# Nanobody variants against an Aeromonas phage tail assembly chaperone

Target, the Aeromonas phage tail assembly chaperone: MNNIDWSQKITPSMRAAEIAKSVRALRDSKLSESGWLVERHRDELEHLTSTALSAEQYVELQAYRQQLRDWPEQPGWPNIEMPSPPDWLALLLK

Starting nanobody, numbered sequentially rather than by an antibody scheme: QVQLQESGGGLVQAGGSLRLSCAASGNIFKIIEMGWYRQAPGKEREFVASIFSAGGILYADSVKGRFTISRDNAKNTVYLQMNSLKPEDTAVYYCAVLVYRGTGNPMLPEYWGQGTQVTVSS

Structure prediction before any mutation:
Amino acid sequence: MNNIDWSQKITPSMRAAEIAKSVRALRDSKLSESGWLVERHRDELEHLTSTALSAEQYVELQAYRQQLRDWPEQPGWPNIEMPSPPDWLALLLK
Amino acid sequence: QVQLQESGGGLVQAGGSLRLSCAASGNIFKIIEMGWYRQAPGKEREFVASIFSAGGILYADSVKGRFTISRDNAKNTVYLQMNSLKPEDTAVYYCAVLVYRGTGNPMLPEYWGQGTQVTVSS
């Protein structure tokens, strides 16, 4: 009787919880892959050098990253579409 | 589009072991879950085990302690190590993946392999 392992029962809520963790990790990877662009831009500005990203591109990058940070707080998450990067960022990270 | 290539099935005596493999290719960036299902003759397809991209693992009660699922992220390949096999484990084993799409409910596996036969003789 005491041989039942309750930790491995499959319920809809157990699967939903694992999916949510995985969707959050997917969002985190998008923040991680784009973070170096923020660091570089800030370093370039601090050293008064030309920047690889235009000011407009940097604004778009920061807006995208903020959309990613806010995404898990939106109604219906994780069953809502993840924010898309600007086109130039998608090409750059290829 | 995700393509799945299964391997590792066969005939084995009761108490024996087999290792199934499933390699995913194509648009794999949003794979959330890779798992194994099985279908015995005259029965409904049933869940066996799954591994989630964040590392969570779920097993059906009937295989817990005997089967182990694992993933090689570099190869986008999931494995099912099946130990202490019983005749009741005889079935076609299917690899399946769930891709995150942002919408759609329920979140059920979308892509299925063609299946690999596992036969456990007594």

All structures and outcomes described here came from computation, not from experiment.

Variant 1. Phe29→Leu/Ile32→Asp changed the binder's CDR1, where Phe29 grazed target Leu26 and Ile32 rested against the helical target residues Ile19 and Ser22. Once these replacements were introduced, the predicted interaction weakened sharply. No reliable binding pose emerged. Burying a carboxylate beside target Ile19 was a plausible cost, since it would shed water without gaining a partner, though the smaller residue 29 may have contributed.

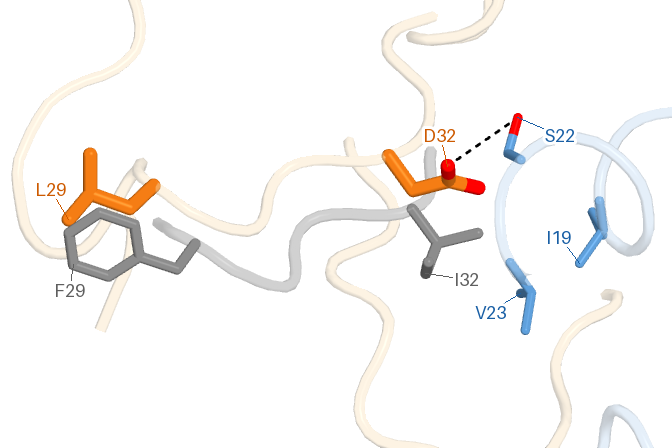
Ile32→Asp and Phe29→Leu near target Ile19, Ser22 and Val23, with old side chains gray, new ones orange and target residues blue. Dashes in these pictures mark polar contacts in a single prediction; some don't hold up in repeat predictions, and the text doesn't count them.

Variant 2. Ile57→Leu/Met107→Pro altered a CDR2 residue with no lasting target contact and a CDR3 methionine that touched target Ile19 and hydrogen-bonded through its backbone to target Arg15. The takeaway was that predicted binding held steady, and the starting design was retained. Pro107 lost the Ile19 contact but kept the backbone bond, while binder Arg45 reached target Ile4. The methionine side chain appeared dispensable in this pose.

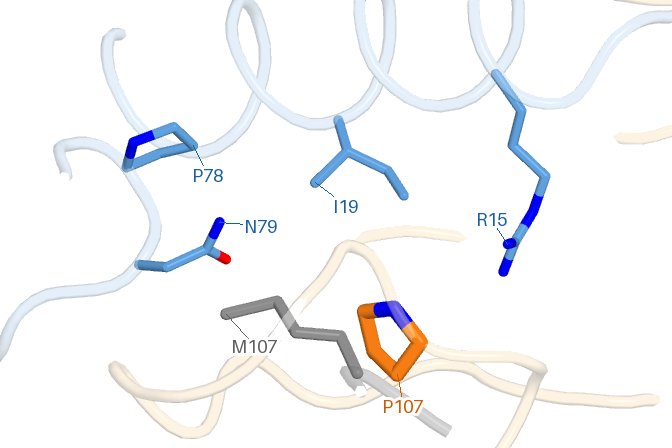
Met107→Pro with target Arg15, Ile19, Pro78 and Asn79.

Variant 3. Glu33→Trp/Ala54→Asn replaced the binder's CDR1 salt bridge to target Arg15 and a CDR2 alanine that sat against target Lys21 and Ser22, bonding to the latter through its backbone. Computationally, this binder bound far less favorably than the starting design. It could not be placed with confidence. Tryptophan could not supply the charge pairing, and asparagine may have crowded the helix; either could explain the loss.

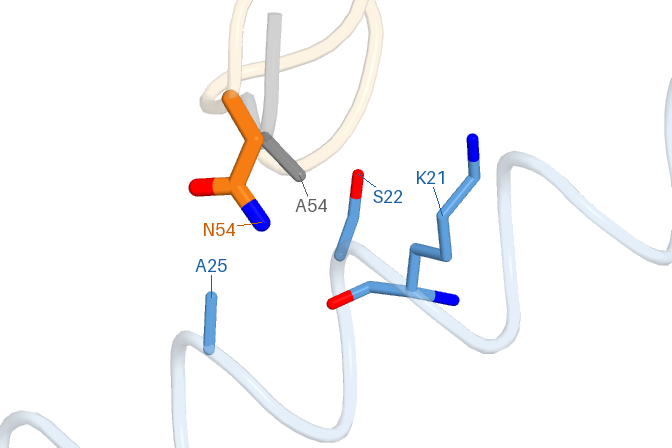
Ala54→Asn, laid onto the earlier pose, with target Lys21, Ser22 and Ala25.

Variant 4. Lys30→Tyr/Gly56→His changed binder residues in CDR1 and CDR2 that only brushed target Leu26 and Glu18, respectively. The variant was predicted to engage the target more strongly than the starting design and became the best design so far. His56 lay against Glu18, while Tyr30 remained marginal. Binder Phe47 gained a backbone hydrogen bond with target Asp5, and binder Leu108 met target Trp6. Added surface at the rim may have helped, but neither replacement was tested alone.

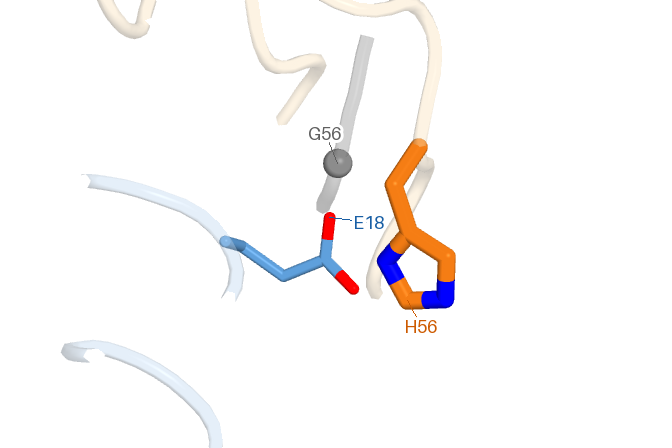
Gly56→His beside target Glu18.

Variant 5. Phe52→Leu/Tyr100→Ile exchanged aromatic binder residues for aliphatic ones. Phe52 in CDR2 had covered target Glu18 and Ile19, while Tyr100 in CDR3 had nestled against target Val23, Leu26 and Trp71 and hydrogen-bonded to the backbone of Pro78 and Ile80. With these replacements applied, predicted binding was greatly reduced. The model found no convincing pose, probably because the smaller side chains could not cover the same surface as the rings.

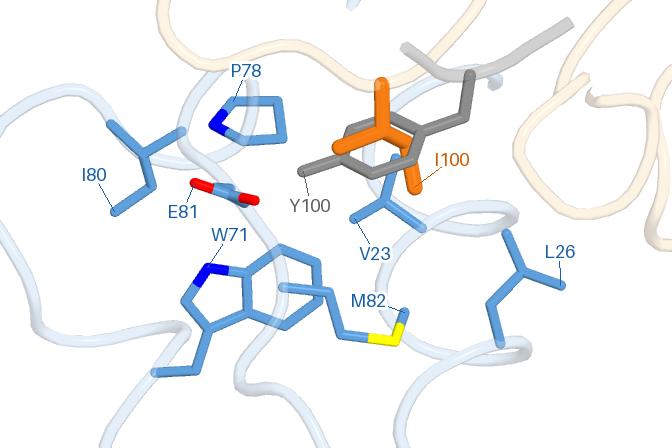
Tyr100→Ile with target Val23, Leu26, Trp71, Pro78 and Ile80.

Variant 6. Ile32→Arg/Leu98→Ser replaced the binder's Ile32, which now touched target Ile19, Ser22 and Leu26, and its CDR3 Leu98, which also met Ile19. Predicted affinity stood far below that of the best design so far. No dependable pose remained. A long charged side chain and a small polar one were both likely poor partners for this hydrophobic helix face.

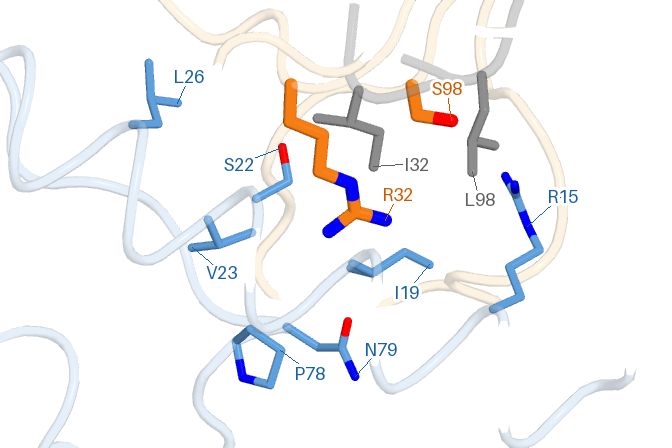
Ile32→Arg and Leu98→Ser around target Ile19, Ser22, Val23 and Leu26.

Variant 7. His56→Gly/Asn105→Asp removed the binder histidine lying against target Glu18 and changed a CDR3 asparagine that hydrogen-bonded to target Asn79. Once these were introduced, the modelled interaction persisted essentially unaltered, and variant 4 remained the best design so far. Gly56 only skimmed Glu18, and Asp105 made no lasting contact. Neither original contact seemed essential, although new ones, including binder Tyr30 against target Leu26, may have compensated.

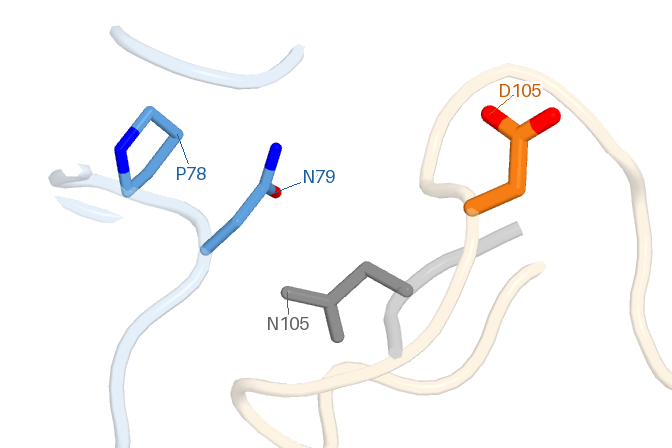
Asn105→Asp near target Pro78 and Asn79.

Variant 8. Ile32→Tyr/Gly102→Val enlarged the binder isoleucine touching target Ile19, Ser22 and Leu26, and the CDR3 glycine that shared a backbone hydrogen bond with target Ile80. The result was that predicted binding deteriorated severely. The pose shifted: Tyr32 touched Ser22, Val23 and Leu26 but not Ile19, and Val102 lost the backbone bond, merely grazing target Glu81. The ring may have been too bulky, or the branched valine may have disfavored the loop's conformation.

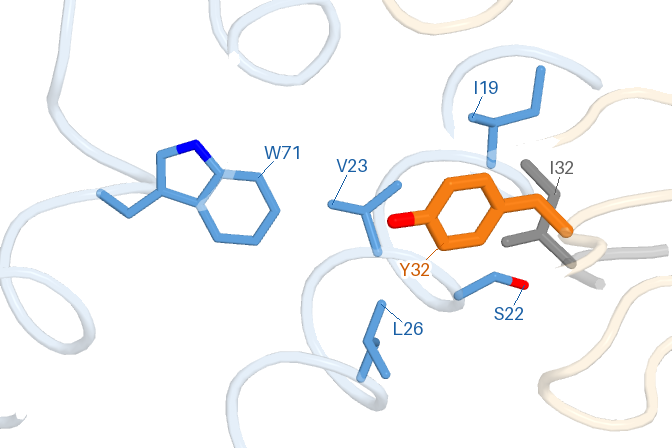
Ile32→Tyr with target Ile19, Ser22, Val23, Leu26 and Trp71.

Variant 9. Gly102→Arg/Asn105→Asp changed the binder's CDR3 residues that hydrogen-bonded to target Ile80 and Asn79, respectively. Computationally, this binder bound unfavorably compared with the best design so far. Arg102 leaned on target Glu81 without keeping the backbone bond, Asp105 had no stable partner, and binder Leu108 left target Trp6. Since Asp105 had been tolerated in variant 7, the arginine, or the loss of both bonds together, was the likelier cause in this setting.

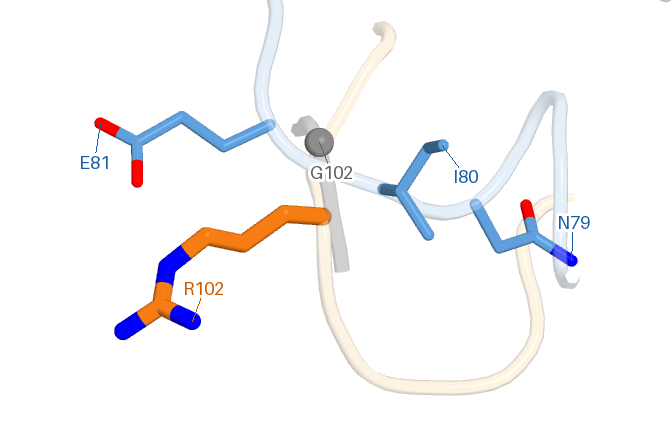
Gly102→Arg beside target Asn79, Ile80 and Glu81.

Variant 10. Tyr30→Phe/Ala54→Gly took the hydroxyl from a binder tyrosine at the edge of target Leu26 and the methyl from the alanine seated against target Lys21 and Ser22. The variant was predicted to engage the target much less strongly than the best design so far. Phe30 gained packing on Ser22 and Leu26, but Gly54 lost its snug fit and backbone bond to Ser22. Binder Glu46 also approached the like-charged target Asp5. A looser CDR2 plausibly outweighed the added packing.

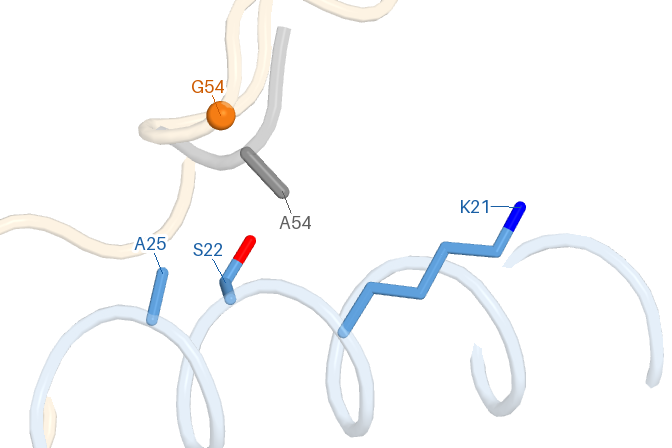
Ala54→Gly with target Lys21, Ser22 and Ala25.

Variant 11. Leu58→Phe/Tyr100→Phe enlarged a binder CDR2 residue touching target Ile10 and removed the hydroxyl from the ring lying against target Val23, Leu26 and Trp71. With these applied, predicted binding was enhanced, making this the best design so far. Phe58 spanned target Ile10, Met14 and Glu18. Phe100 kept its hydrophobic partners but lost the bonds to the Pro78 and Ile80 backbone, while binder Tyr30 gained one to the backbone of target Ser22. Broader packing may have mattered more than the lost bonds.

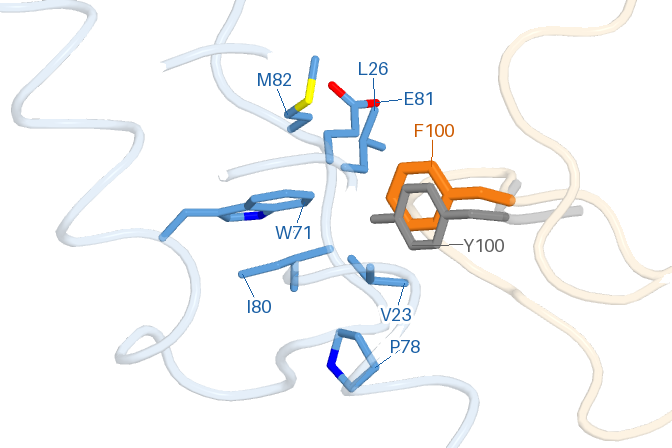
Tyr100→Phe with target Val23, Leu26, Trp71, Pro78 and Ile80.

Variant 12. Glu33→Gly/Phe100→Thr removed the binder's salt bridge to target Arg15 and its ring against target Val23, Leu26 and Trp71. Predicted affinity fell far below that of the best design so far. No credible pose was found. Glycine offered no charge and threonine little hydrophobic surface, so two likely anchors disappeared together and their costs could not be separated.

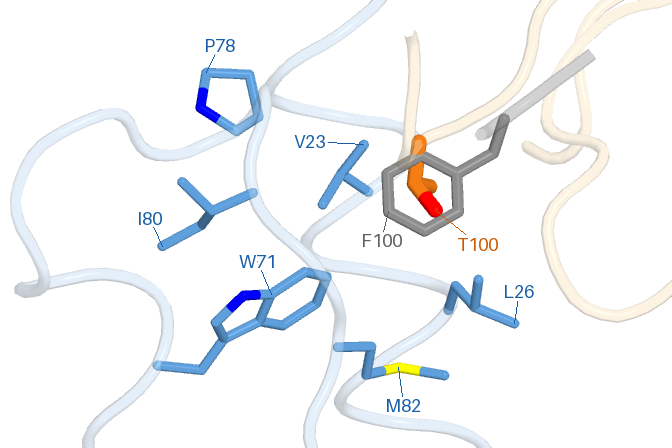
Phe100→Thr with target Val23, Leu26, Trp71 and Met82.

Variant 13. Ser50→Arg/Tyr59→Phe changed binder CDR2 residues that lightly touched Ile10 and Gln8, respectively, in the target's N-terminal loop. Once these were introduced, the predicted interaction weakened drastically. The binder had no well-defined placement. Such faint original contacts did not explain the loss, but arginine may have lacked room near Ile10 or been repelled by target Arg15.

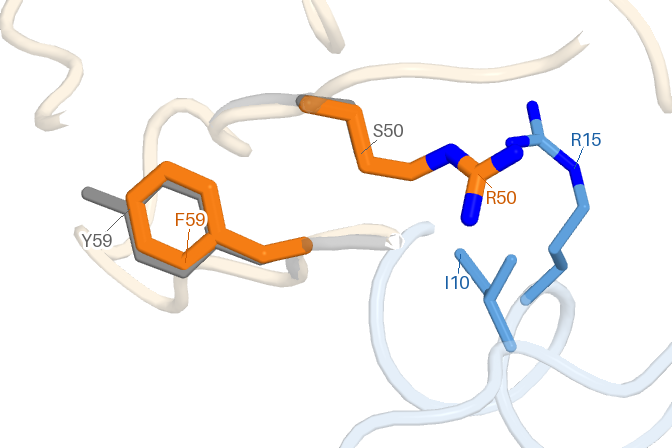
Ser50→Arg and Tyr59→Phe, laid onto the earlier pose, with target Ile10 and Arg15.

Variant 14. Gly102→Arg/Leu108→Ile replaced the binder glycine bonded to the backbone of target Ile80 and a CDR3 leucine now resting on target Arg15. The takeaway was that predicted binding improved, and this became the best design so far. In a shifted pose, Ile108 met target Pro78 and Asn79, and binder Met107 reached Ile80. Arg102 lost the backbone bond and sat near the like-charged target Lys30. Given variant 9, the gain more plausibly reflected CDR3 repacking than any general benefit of arginine.

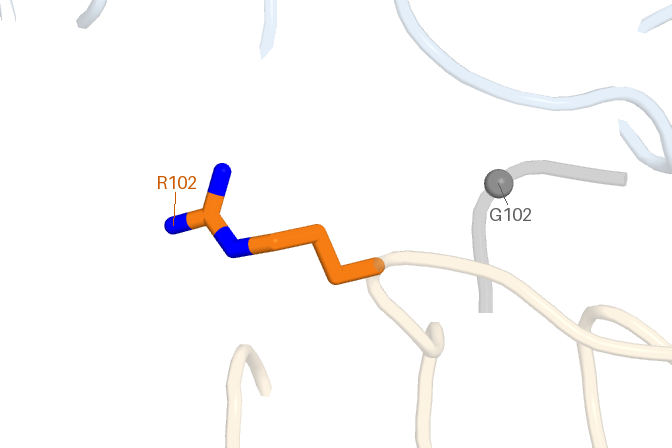
Gly102→Arg, with the old binder laid onto the new pose and no target residue close enough to draw.

Variant 15. Phe29→Tyr/Phe100→Pro changed binder rings that both touched target Leu26 and Met82, with Phe100 also contacting Val23 and Trp71. Computationally, this binder bound far less favorably than the best design so far. The pose moved, and Pro100 retained only Val23 and Trp71. Tyr29 instead met target Lys30 and Pro85 and hydrogen-bonded to target Tyr64, while binder Tyr30 lost its hold on target Ser22. Proline probably underfilled the hydrophobic site and constrained CDR3.

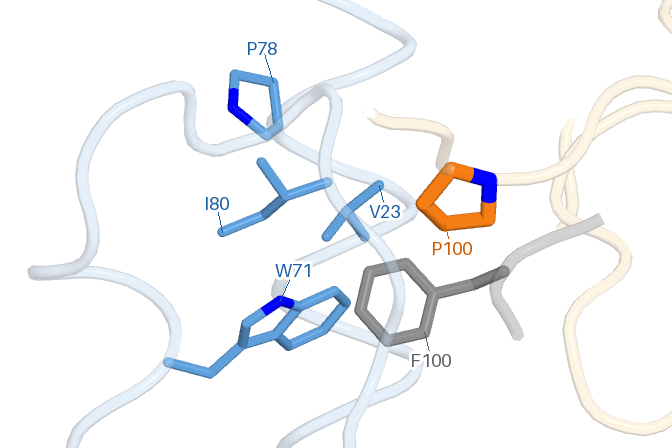
Phe100→Pro, with the old binder laid onto the new pose, near target Val23, Trp71, Pro78 and Ile80.

Variant 16. Tyr30→Ser/His56→Gly shortened binder Tyr30, which lay against target Ser22 and Leu26 and bonded to the Ser22 backbone, and His56, which now hydrogen-bonded to target Glu18. The variant was predicted to engage the target much less strongly than the best design so far. The pose shifted, Ser30 lost contact and Gly56 only brushed Glu18, though binder Arg102 gained a salt bridge with target Glu81. Variant 7 had tolerated Gly56, which pointed toward the missing tyrosine, although the histidine may have become more important since then.

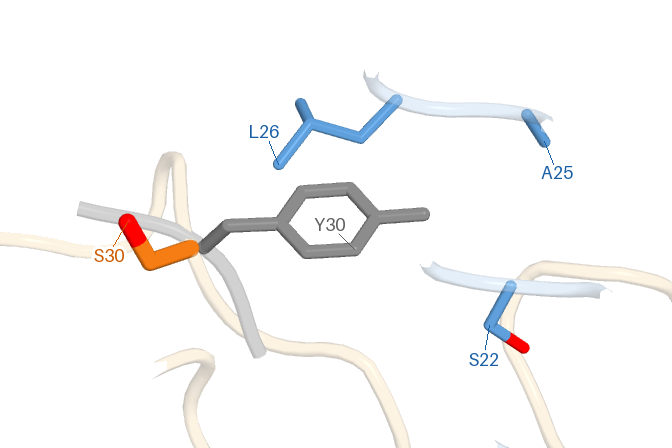
Tyr30→Ser with target Ser22, Ala25 and Leu26.

Variant 17. Glu33→Lys/Ile57→Glu reversed the charge of the binder residue paired with target Arg15 and made acidic a residue that grazed target Trp6. With these applied, predicted binding was greatly reduced. Lys33 scarcely reached Arg15, Glu57 made no lasting contact, and binder Phe100 lost target Val23. Exchanging an attractive charge pair for a repulsive one was the likeliest cause.

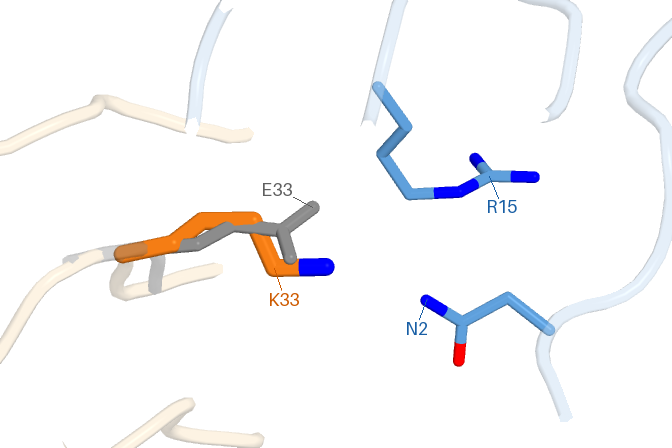
Glu33→Lys with target Asn2 and Arg15.

Variant 18. Ile57→Phe/Phe100→Tyr enlarged the binder residue skimming target Trp6 and restored the hydroxyl to the ring against target Val23, Leu26, Trp71 and Met82. Predicted affinity stood far below that of the best design so far. Phe57 met target Asn3 and Ile4, and Tyr100 bonded to the backbone of target Ile80 and Met82, but the pose shifted and binder Met107 left target Asn79 and Ile80. Tyrosine had served in earlier designs, so either it suited the repacked CDR3 poorly or Phe57 displaced the binder.

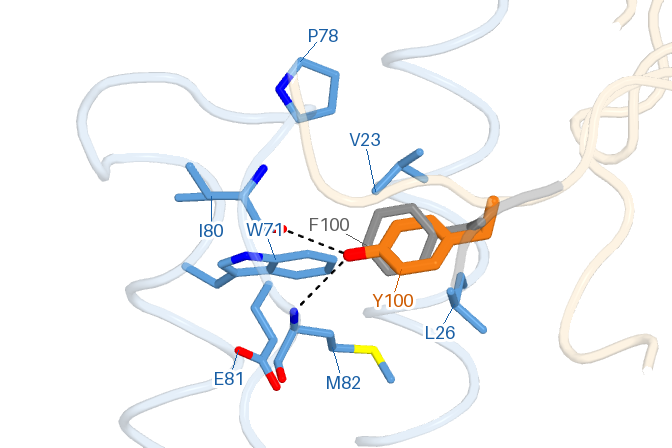
Phe100→Tyr with target Val23, Leu26, Trp71, Ile80 and Met82.

Variant 14 was the best design overall, carrying Lys30→Tyr/Gly56→His/Leu58→Phe/Tyr100→Phe/Gly102→Arg/Leu108→Ile. It was predicted to bind far better than the starting nanobody, with a confidently modelled interface.

Final sequence: QVQLQESGGGLVQAGGSLRLSCAASGNIFYIIEMGWYRQAPGKEREFVASIFSAGHIFYADSVKGRFTISRDNAKNTVYLQMNSLKPEDTAVYYCAVLVFRRTGNPMIPEYWGQGTQVTVSS

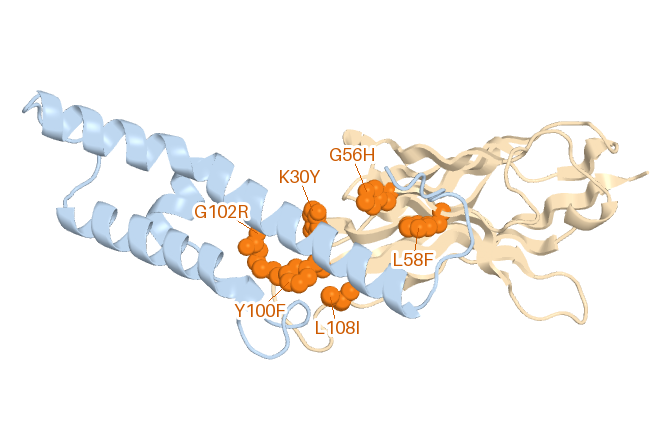
The final complex, with the target pale blue, the binder pale orange and side chains differing from the start as orange spheres.

Because replacements came in pairs, preferences at single positions remained inferences. The predictions favored an aromatic ring at binder position 100 against target Val23, Leu26, Trp71 and Met82, and an acid at position 33 for target Arg15, which binder Glu110 also paired with in the final design. Along the same target helix, they favored aliphatic Ile32 and Leu98 against Ile19, compact Ala54 and Ser53 bonded to Ser22, and Tyr30 reaching Ser22 and Leu26. Binder Phe52 and Phe58 covered the surface around target Ile10 and Glu18, while Met107 and Ile108 lay along the target's Pro78–Glu81 loop.

The predictions argued against charge or extra bulk at binder position 32, loss of the acid at 33, nonaromatic residues at 100 and, less certainly, arginine at 50 or departure from alanine at 54. Positions 56 and 102 depended on context. Above all, the predictions favored preserving the hydrophobic packing and the pairing with target Arg15, since new polar contacts elsewhere did not make up for a disturbed fit.